Changing a nanobody against a muconolactone isomerase domain-containing protein

The starting design is a nanobody that lays its three CDR loops and part of its framework against a mostly helical patch. Its target is a muconolactone isomerase domain-containing protein from a Dehalococcoidia bacterium, possibly just one domain of it. All structures and binding outcomes here are computed estimates, and none has been measured.

Target: MASGASRRPYGSLPTSRPGVTGPERGVAGVLFSVRLVSRQPADLDAEAWQGVVAQQLAATKALRDEGKIKAIYRETGSGVLAIFDVTDAAEMDQILAGLPMGRYFSSVSANAIWDMGPALENA

Starting binder: QVQLVESGGGLVQPGRSLRLSCAASGYTFRYYSMAWYRQAPGKQRELVASIFGTTATIYADSVKGRFTISRDNGKNTVYLQMNSLKPEDTAVYYCNVGSPDYWGQGTQVTVSS

The two are predicted to dock like this:
Amino acid sequence: MASGASRRPYGSLPTSRPGVTGPERGVAGVLFSVRLVSRQPADLDAEAWQGVVAQQLAATKALRDEGKIKAIYRETGSGVLAIFDVTDAAEMDQILAGLPMGRYFSSVSANAIWDMGPALENA
Amino acid sequence: QVQLVESGGGLVQPGRSLRLSCAASGYTFRYYSMAWYRQAPGKQRELVASIFGTTATIYADSVKGRFTISRDNGKNTVYLQMNSLKPEDTAVYYCNVGSPDYWGQGTQVTVSS
């Protein structure tokens, strides 16, 4: 299959160099600290609930594999704490809205955070 | 406001295949799960398969190895390929988006000699 016969028009686009506000390309993402707590609802028996949990775990793994979750932890006795790296707050909301457990969360918090590591190195 | 439209149901003989489709309209859902559920007469609705993204899939034990859920990222469409159908697969099959919770109207699958 062959032929990547592409012409290279790149580099010939002239004018606007950069400053052009292309939407979020190459722009550093925004980190969010996300805490999620869920409870088995009364209208699902244990087997159905375990099915929802399995769906959520699969979605979480996919998000981590895709680079949207940088770290994730079970908070013993409570829920999940995860650090997300997303383009912006709108993407964070889209992810939260689409999670399999979304309608079963009893608590959702998402706070923008930033990595203080570099600031510490300059201190 | 999301609308879900299922298609592809029908009457087939045991051992044959069907492919169900569910088209979601209303807005782009890159980050949402879609699922197929089924309900036979007199029984509770049960999860058949779900998918988040394109690779995070879950199947009910009763259909593993026979059914495959897949998704076309560009069309907001999820599919259920149903192979080696058995009479016990007879049910109304519903497409679902789990958050917010939206359901299609269902498509009948009947597997009968």

Numbering runs sequentially along each chain, without an antibody scheme. The binder's CDR2 and nearby framework cover the target helix bearing Gln55, Ala58, Ala59 and Leu63. CDR1 reaches target Glu66, Glu91 and Gly98, while CDR3 meets target Ala97 and Arg103. Each variant changes the running best, initially this design, and is compared with it.

Q: Could F52L weaken the interaction with the target?

A: Yes, it is predicted to weaken it greatly. Binder Phe52, in CDR2, rests on target Ala59, Leu63, Leu99 and Pro100. Leucine is also hydrophobic but lacks the broad ring that may be needed to span this patch, and the variant has no reliable pose.

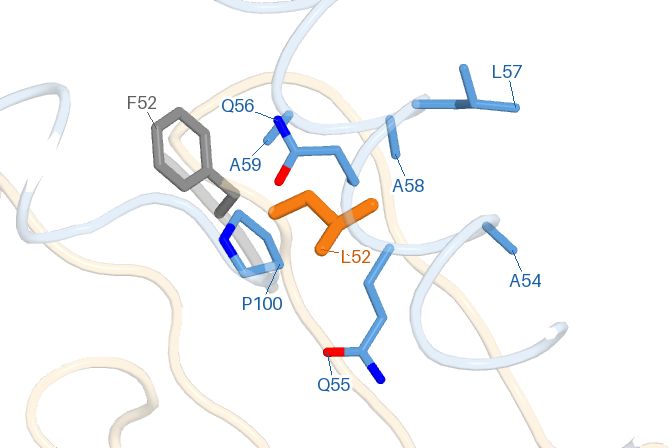
F52L is overlaid on the earlier pose near target Ala59 and Pro100, with the old side chain gray, the new one orange and target residues blue. Here and below, any dashes link polar atoms that lie close in one sampled model; only those that persist from model to model count as bonds in the text.

Q: Is Y31V harmful or helpful to the complex?

A: Harmful, by prediction. Binder Tyr31, in CDR1, lies against target Leu63, Glu91, Gln94 and Ile95 and hydrogen-bonds to Glu91. Valine may lose that reach with nothing to compensate, though its placement is uncertain.

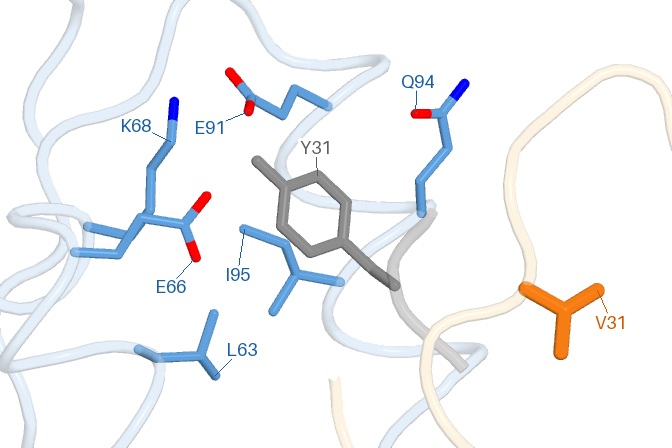
Y31V is overlaid on the earlier pose near target Leu63, Glu91 and Ile95.

Q: Should I expect Y31T/A56I to boost binding?

A: No, expect a decline. Threonine shortens binder position 31, while isoleucine adds bulk where CDR2's Ala56 meets target Ala58. No dependable pose emerges, and either change could be responsible.

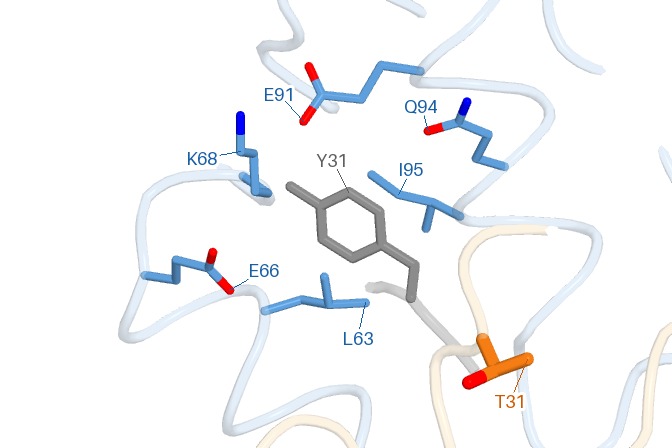
Y31T is overlaid on the earlier pose near target Glu91, Gln94 and Ile95.

Q: Is D101W an upgrade?

A: No, more of a predicted sidegrade. Binder Asp101, in CDR3, forms a salt bridge with target Arg103, which tryptophan only grazes. The charge pair therefore seems dispensable here.

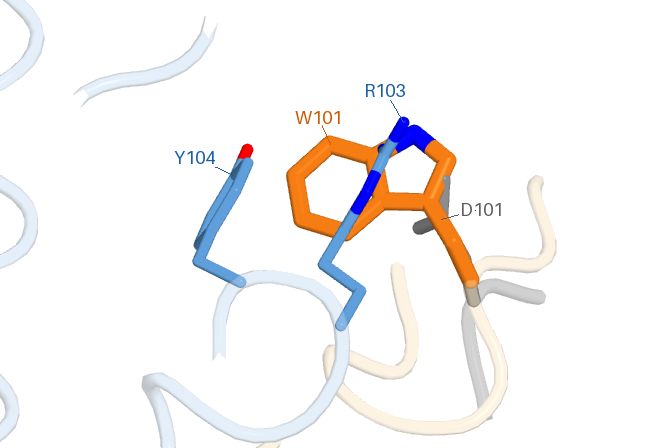
D101W is shown with target Arg103 and Tyr104.

Q: Could G98Y/P100V weaken the interaction?

A: Unlikely; it should stay similar. In CDR3, binder Gly98 only brushes target Arg103, whereas tyrosine hydrogen-bonds to target Gln55 and lies against it and target Pro100. Valine loses binder Pro100's faint contact with target Ala97. The added contacts bring the pair no evident gain.

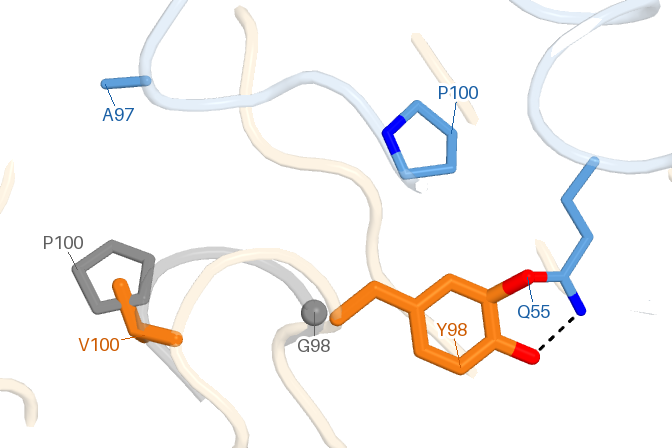
G98Y/P100V is shown with target Gln55, Ala97 and Pro100.

Q: Is Y31K harmful or helpful?

A: The prediction says harmful. Lysine could in principle pair with target Glu66 or Glu91, but no trustworthy pose supports that. It apparently fails to replace binder Tyr31's packing and hydrogen bond.

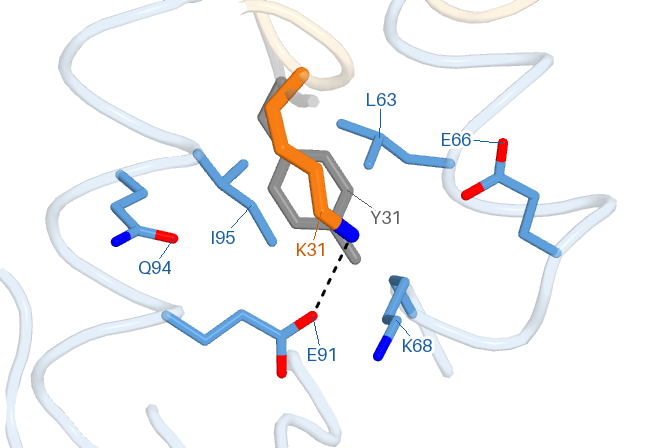
Y31K is shown with target Glu66, Lys68 and Glu91.

Q: Should I expect S50E to boost binding?

A: No, expect a steep decline. Binder Ser50, in CDR2, sits against target Gln55. Glutamate leaves the pose unresolved, perhaps because a longer, charged side chain is hard to bury there.

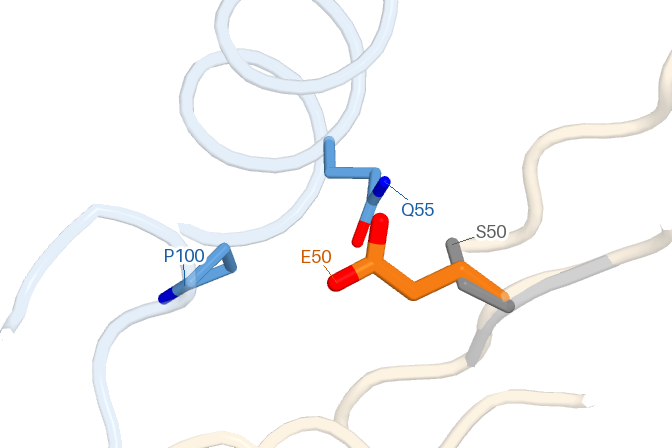
S50E is overlaid on the earlier pose beside target Gln55 and Pro100.

Q: Is F52I an upgrade?

A: No, a predicted downgrade, without a convincing pose. Branched isoleucine probably cannot reproduce the flat face that binder Phe52 offers target Ala59, Leu63, Leu99 and Pro100.

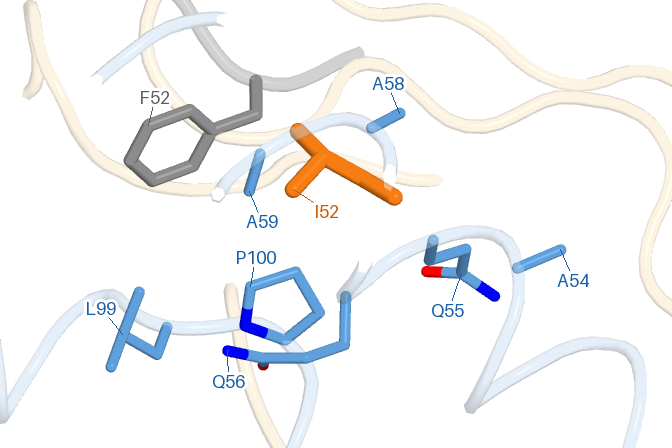
F52I is overlaid on the earlier pose near target Ala59, Leu99 and Pro100.

Q: Could F52V weaken the interaction?

A: Yes, it likely weakens it sharply. Valine is smaller still and yields no secure placement. Together with leucine and isoleucine, it suggests that hydrophobicity alone is insufficient at binder position 52.

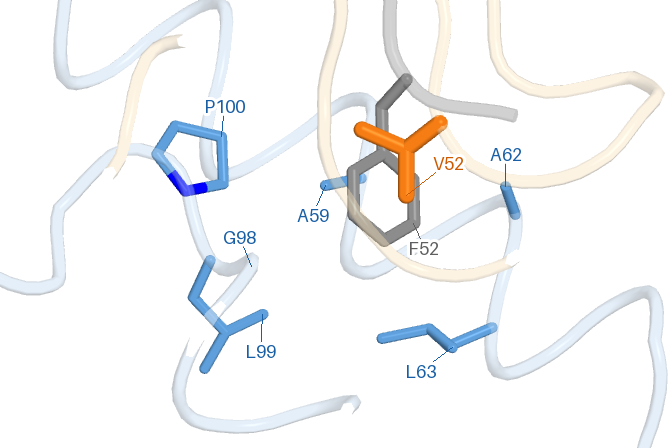
F52V is shown with target Ala59, Leu63, Leu99 and Pro100.

Q: Is S33H harmful or helpful?

A: Neither; it is predicted to be roughly neutral. Binder Ser33, in CDR1, shares a backbone-to-backbone hydrogen bond with target Gly98. Histidine keeps that bond, which needs no particular side chain, and adds packing on target Pro100 without clear benefit.

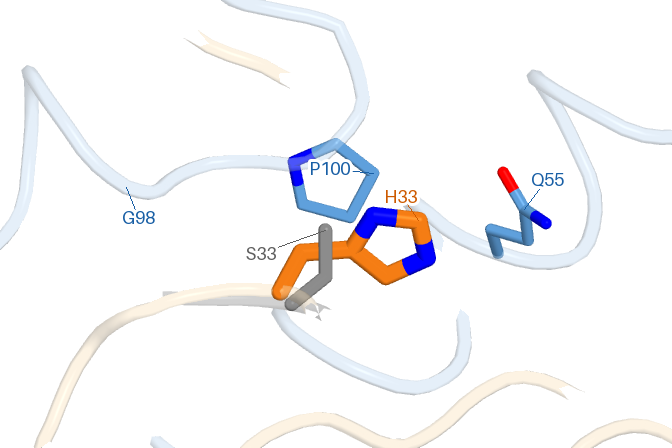
S33H is shown with target Gln55, Gly98 and Pro100.

Q: Should I expect S33D/F52I to boost binding?

A: No, expect a large decline, with no settled pose. F52I is already unfavorable alone. Aspartate may add a penalty by putting charge near target Gly98's backbone, but it is not tested separately.

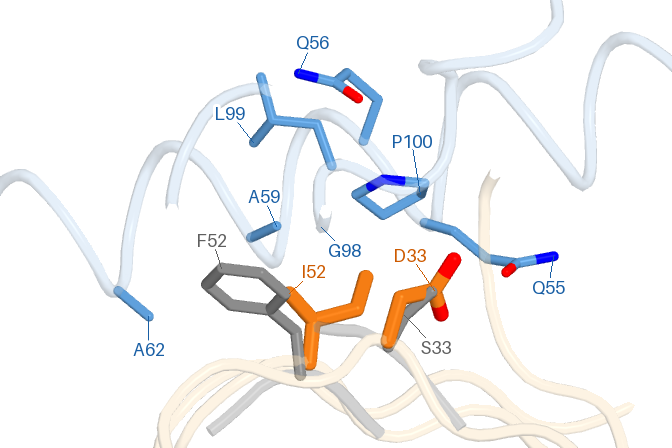
S33D/F52I is overlaid on the earlier pose near target Ala59, Gly98 and Pro100.

Q: Is R30Y an upgrade?

A: No, a sidegrade in the model. Binder Arg30, in CDR1, forms salt bridges with target Glu66 and Glu91 but lies near the like charge of target Lys68. Tyrosine hydrogen-bonds to Glu66 instead, so lost attraction and relieved repulsion may roughly cancel.

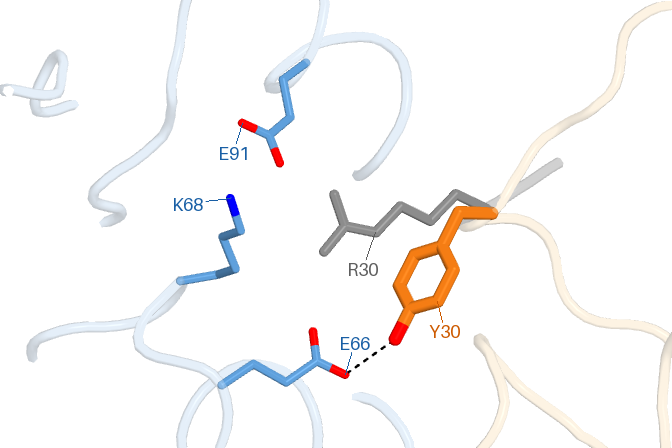
R30Y is shown with target Glu66, Lys68 and Glu91.

Q: Could Y31R/Y32F weaken the interaction?

A: Unlikely; it should hold about level. Arginine trades binder Tyr31's hydrogen bond and much of its packing for salt bridges to target Glu66 and Glu91, still touching Ile95 but nearing Lys68. Binder Tyr32 only skims target Gly98, whereas phenylalanine rests on target Ala97 and Gly98. Binder Phe52 also gains contact with that glycine. Together these gains may offset the losses.

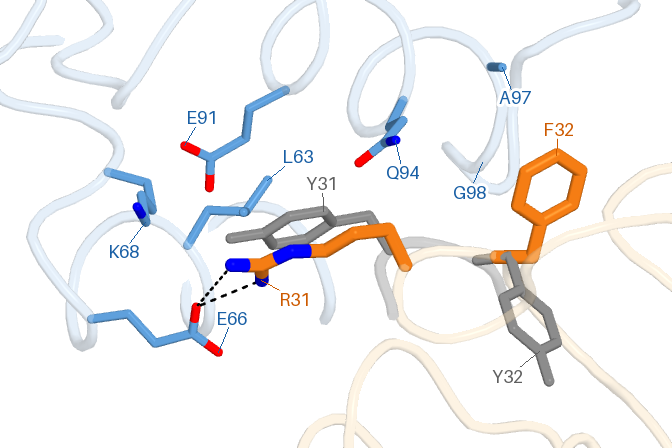
Y31R/Y32F is shown with target Glu66, Glu91, Ala97 and Gly98.

Q: Is Y32W harmful or helpful?

A: Neither, as computed. Like binder Tyr32, tryptophan hardly reaches target Gly98, so the larger ring seems to go unused.

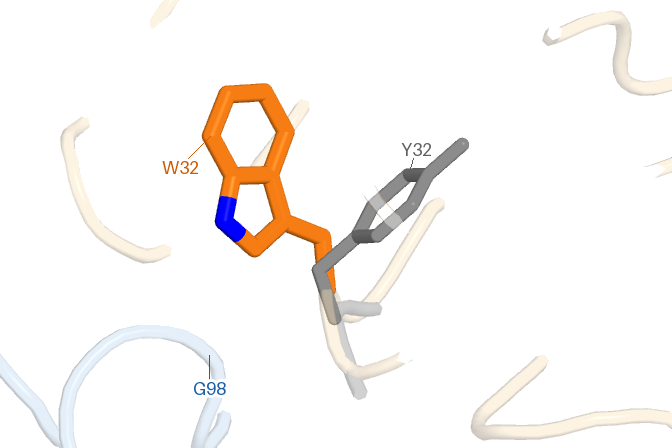
Y32W is shown with target Gly98.

Q: Should I expect P100Q to boost binding?

A: Yes, a boost is likely, and this variant becomes the running best. Binder Pro100 only grazes target Ala97, while glutamine hydrogen-bonds to its backbone. That bond, or a CDR3 freed from proline's constraint, may explain the gain. It comes even though binder Tyr31 loses contact with target Leu63, and binder Phe52 with target Pro100.

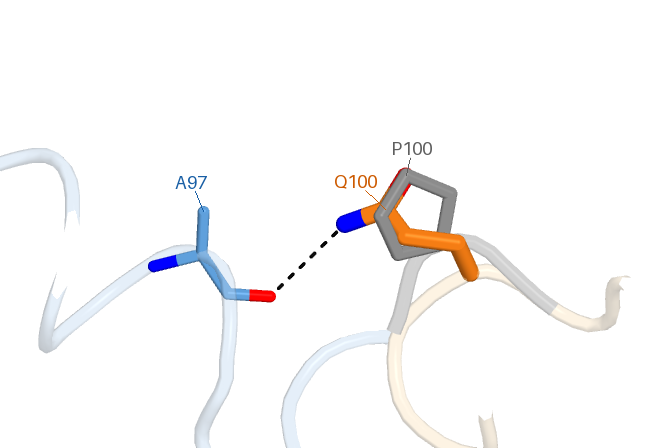
P100Q is shown with target Ala97.

Q: Is S33F/A56W an upgrade?

A: No, a large predicted downgrade. In the running best, binder Ser33 bonds to target Gly98 and touches target Pro100, while binder Ala56 meets target Ala58. Large rings may crowd these spots, but the pose is unreliable and neither change can be singled out.

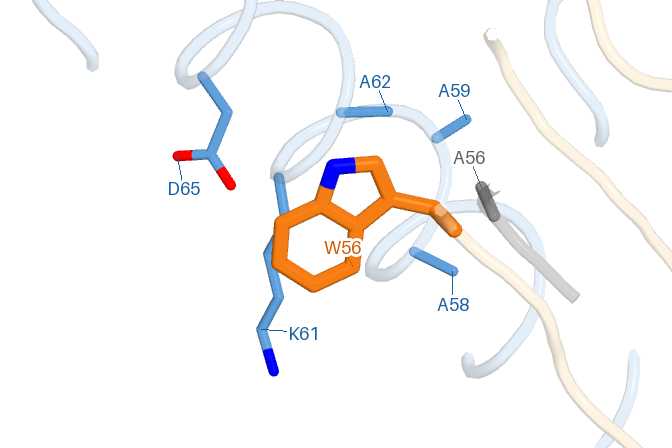
A56W is shown with target Ala58, Lys61, Ala62 and Asp65.

Q: Could Y31D/F52Y weaken the interaction?

A: Unlikely; it should strengthen it, and both changes join P100Q in the running best. Aspartate gives up binder Tyr31's contacts with target Glu91, Gln94 and Ile95 and makes no lasting ones. Tyrosine at binder position 52 keeps the ring on target Ala59, Leu63 and Leu99 and adds target Gly98. That wider coverage may help, but neither change is isolated. Tyr31 is evidently dispensable in this combination.

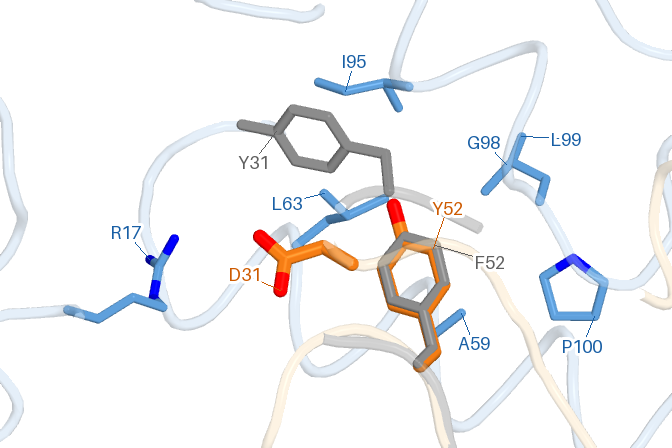
Y31D/F52Y is shown with the old binder overlaid on the new pose, near target Ala59, Leu63, Ile95 and Leu99.

Q: Is S99Y harmful or helpful?

A: It is predicted to be very harmful. Binder Ser99, in CDR3, now hydrogen-bonds to target Ala97's backbone, touches target Gly98 and pairs backbone to backbone with target Arg103. Tyrosine gives no credible pose, plausibly because its ring prevents so close an approach.

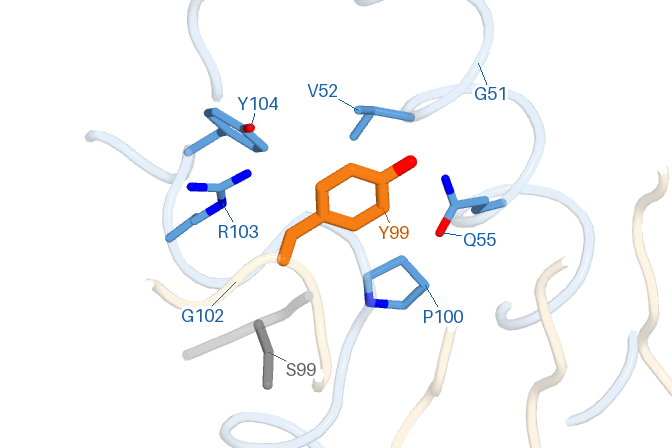
S99Y is overlaid on the earlier pose near target Pro100, Gly102 and Arg103.

Q: Should I expect Y52K to boost binding?

A: No, expect a severe decline. Binder Tyr52 covers nonpolar target Ala59, Leu63, Gly98 and Leu99. Lysine removes the ring and brings a charge that this patch probably accommodates poorly, and no firm pose results.

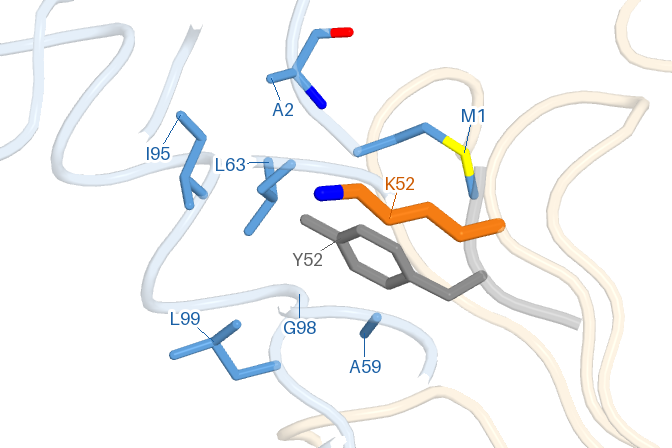
Y52K is shown with target Ala59, Leu63, Gly98 and Leu99.

The overall best design carries Y31D/F52Y/P100Q. It is predicted to bind far better than the start, with moderate confidence in its modelled interface.

Final binder: QVQLVESGGGLVQPGRSLRLSCAASGYTFRDYSMAWYRQAPGKQRELVASIYGTTATIYADSVKGRFTISRDNGKNTVYLQMNSLKPEDTAVYYCNVGSQDYWGQGTQVTVSS

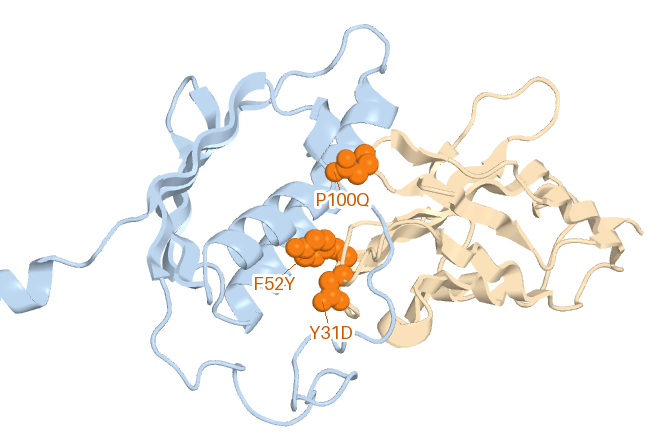
The final complex is shown with the target pale blue, the binder pale orange and side chains differing from the start as orange spheres.

The predictions favor an aromatic ring at binder position 52, over the target's nonpolar patch around Ala59, Leu63 and Leu99. They also favor a close approach to the target backbone, with binder Ser33 at Gly98, small Ser99 at Ala97 and Arg103, and polar Gln100 at Ala97. Binder Leu47, Ser50, Ala56 and Ile58 cover the target helix around Gln55 and Ala58, though Leu47 and Ile58 are never varied.

Binder positions 30, 32 and 101 tolerate the aromatic changes tried, and their salt bridges, where present, appear optional. Position 31 depends on context: valine and lysine fare worse alone, while arginine and aspartate are accommodated alongside other changes. The predictions argue against aliphatic or lysine side chains at binder position 52, glutamate at 50 and tyrosine at 99. Enlarging binder Ala56 is also suspect, although it is only tried in pairs.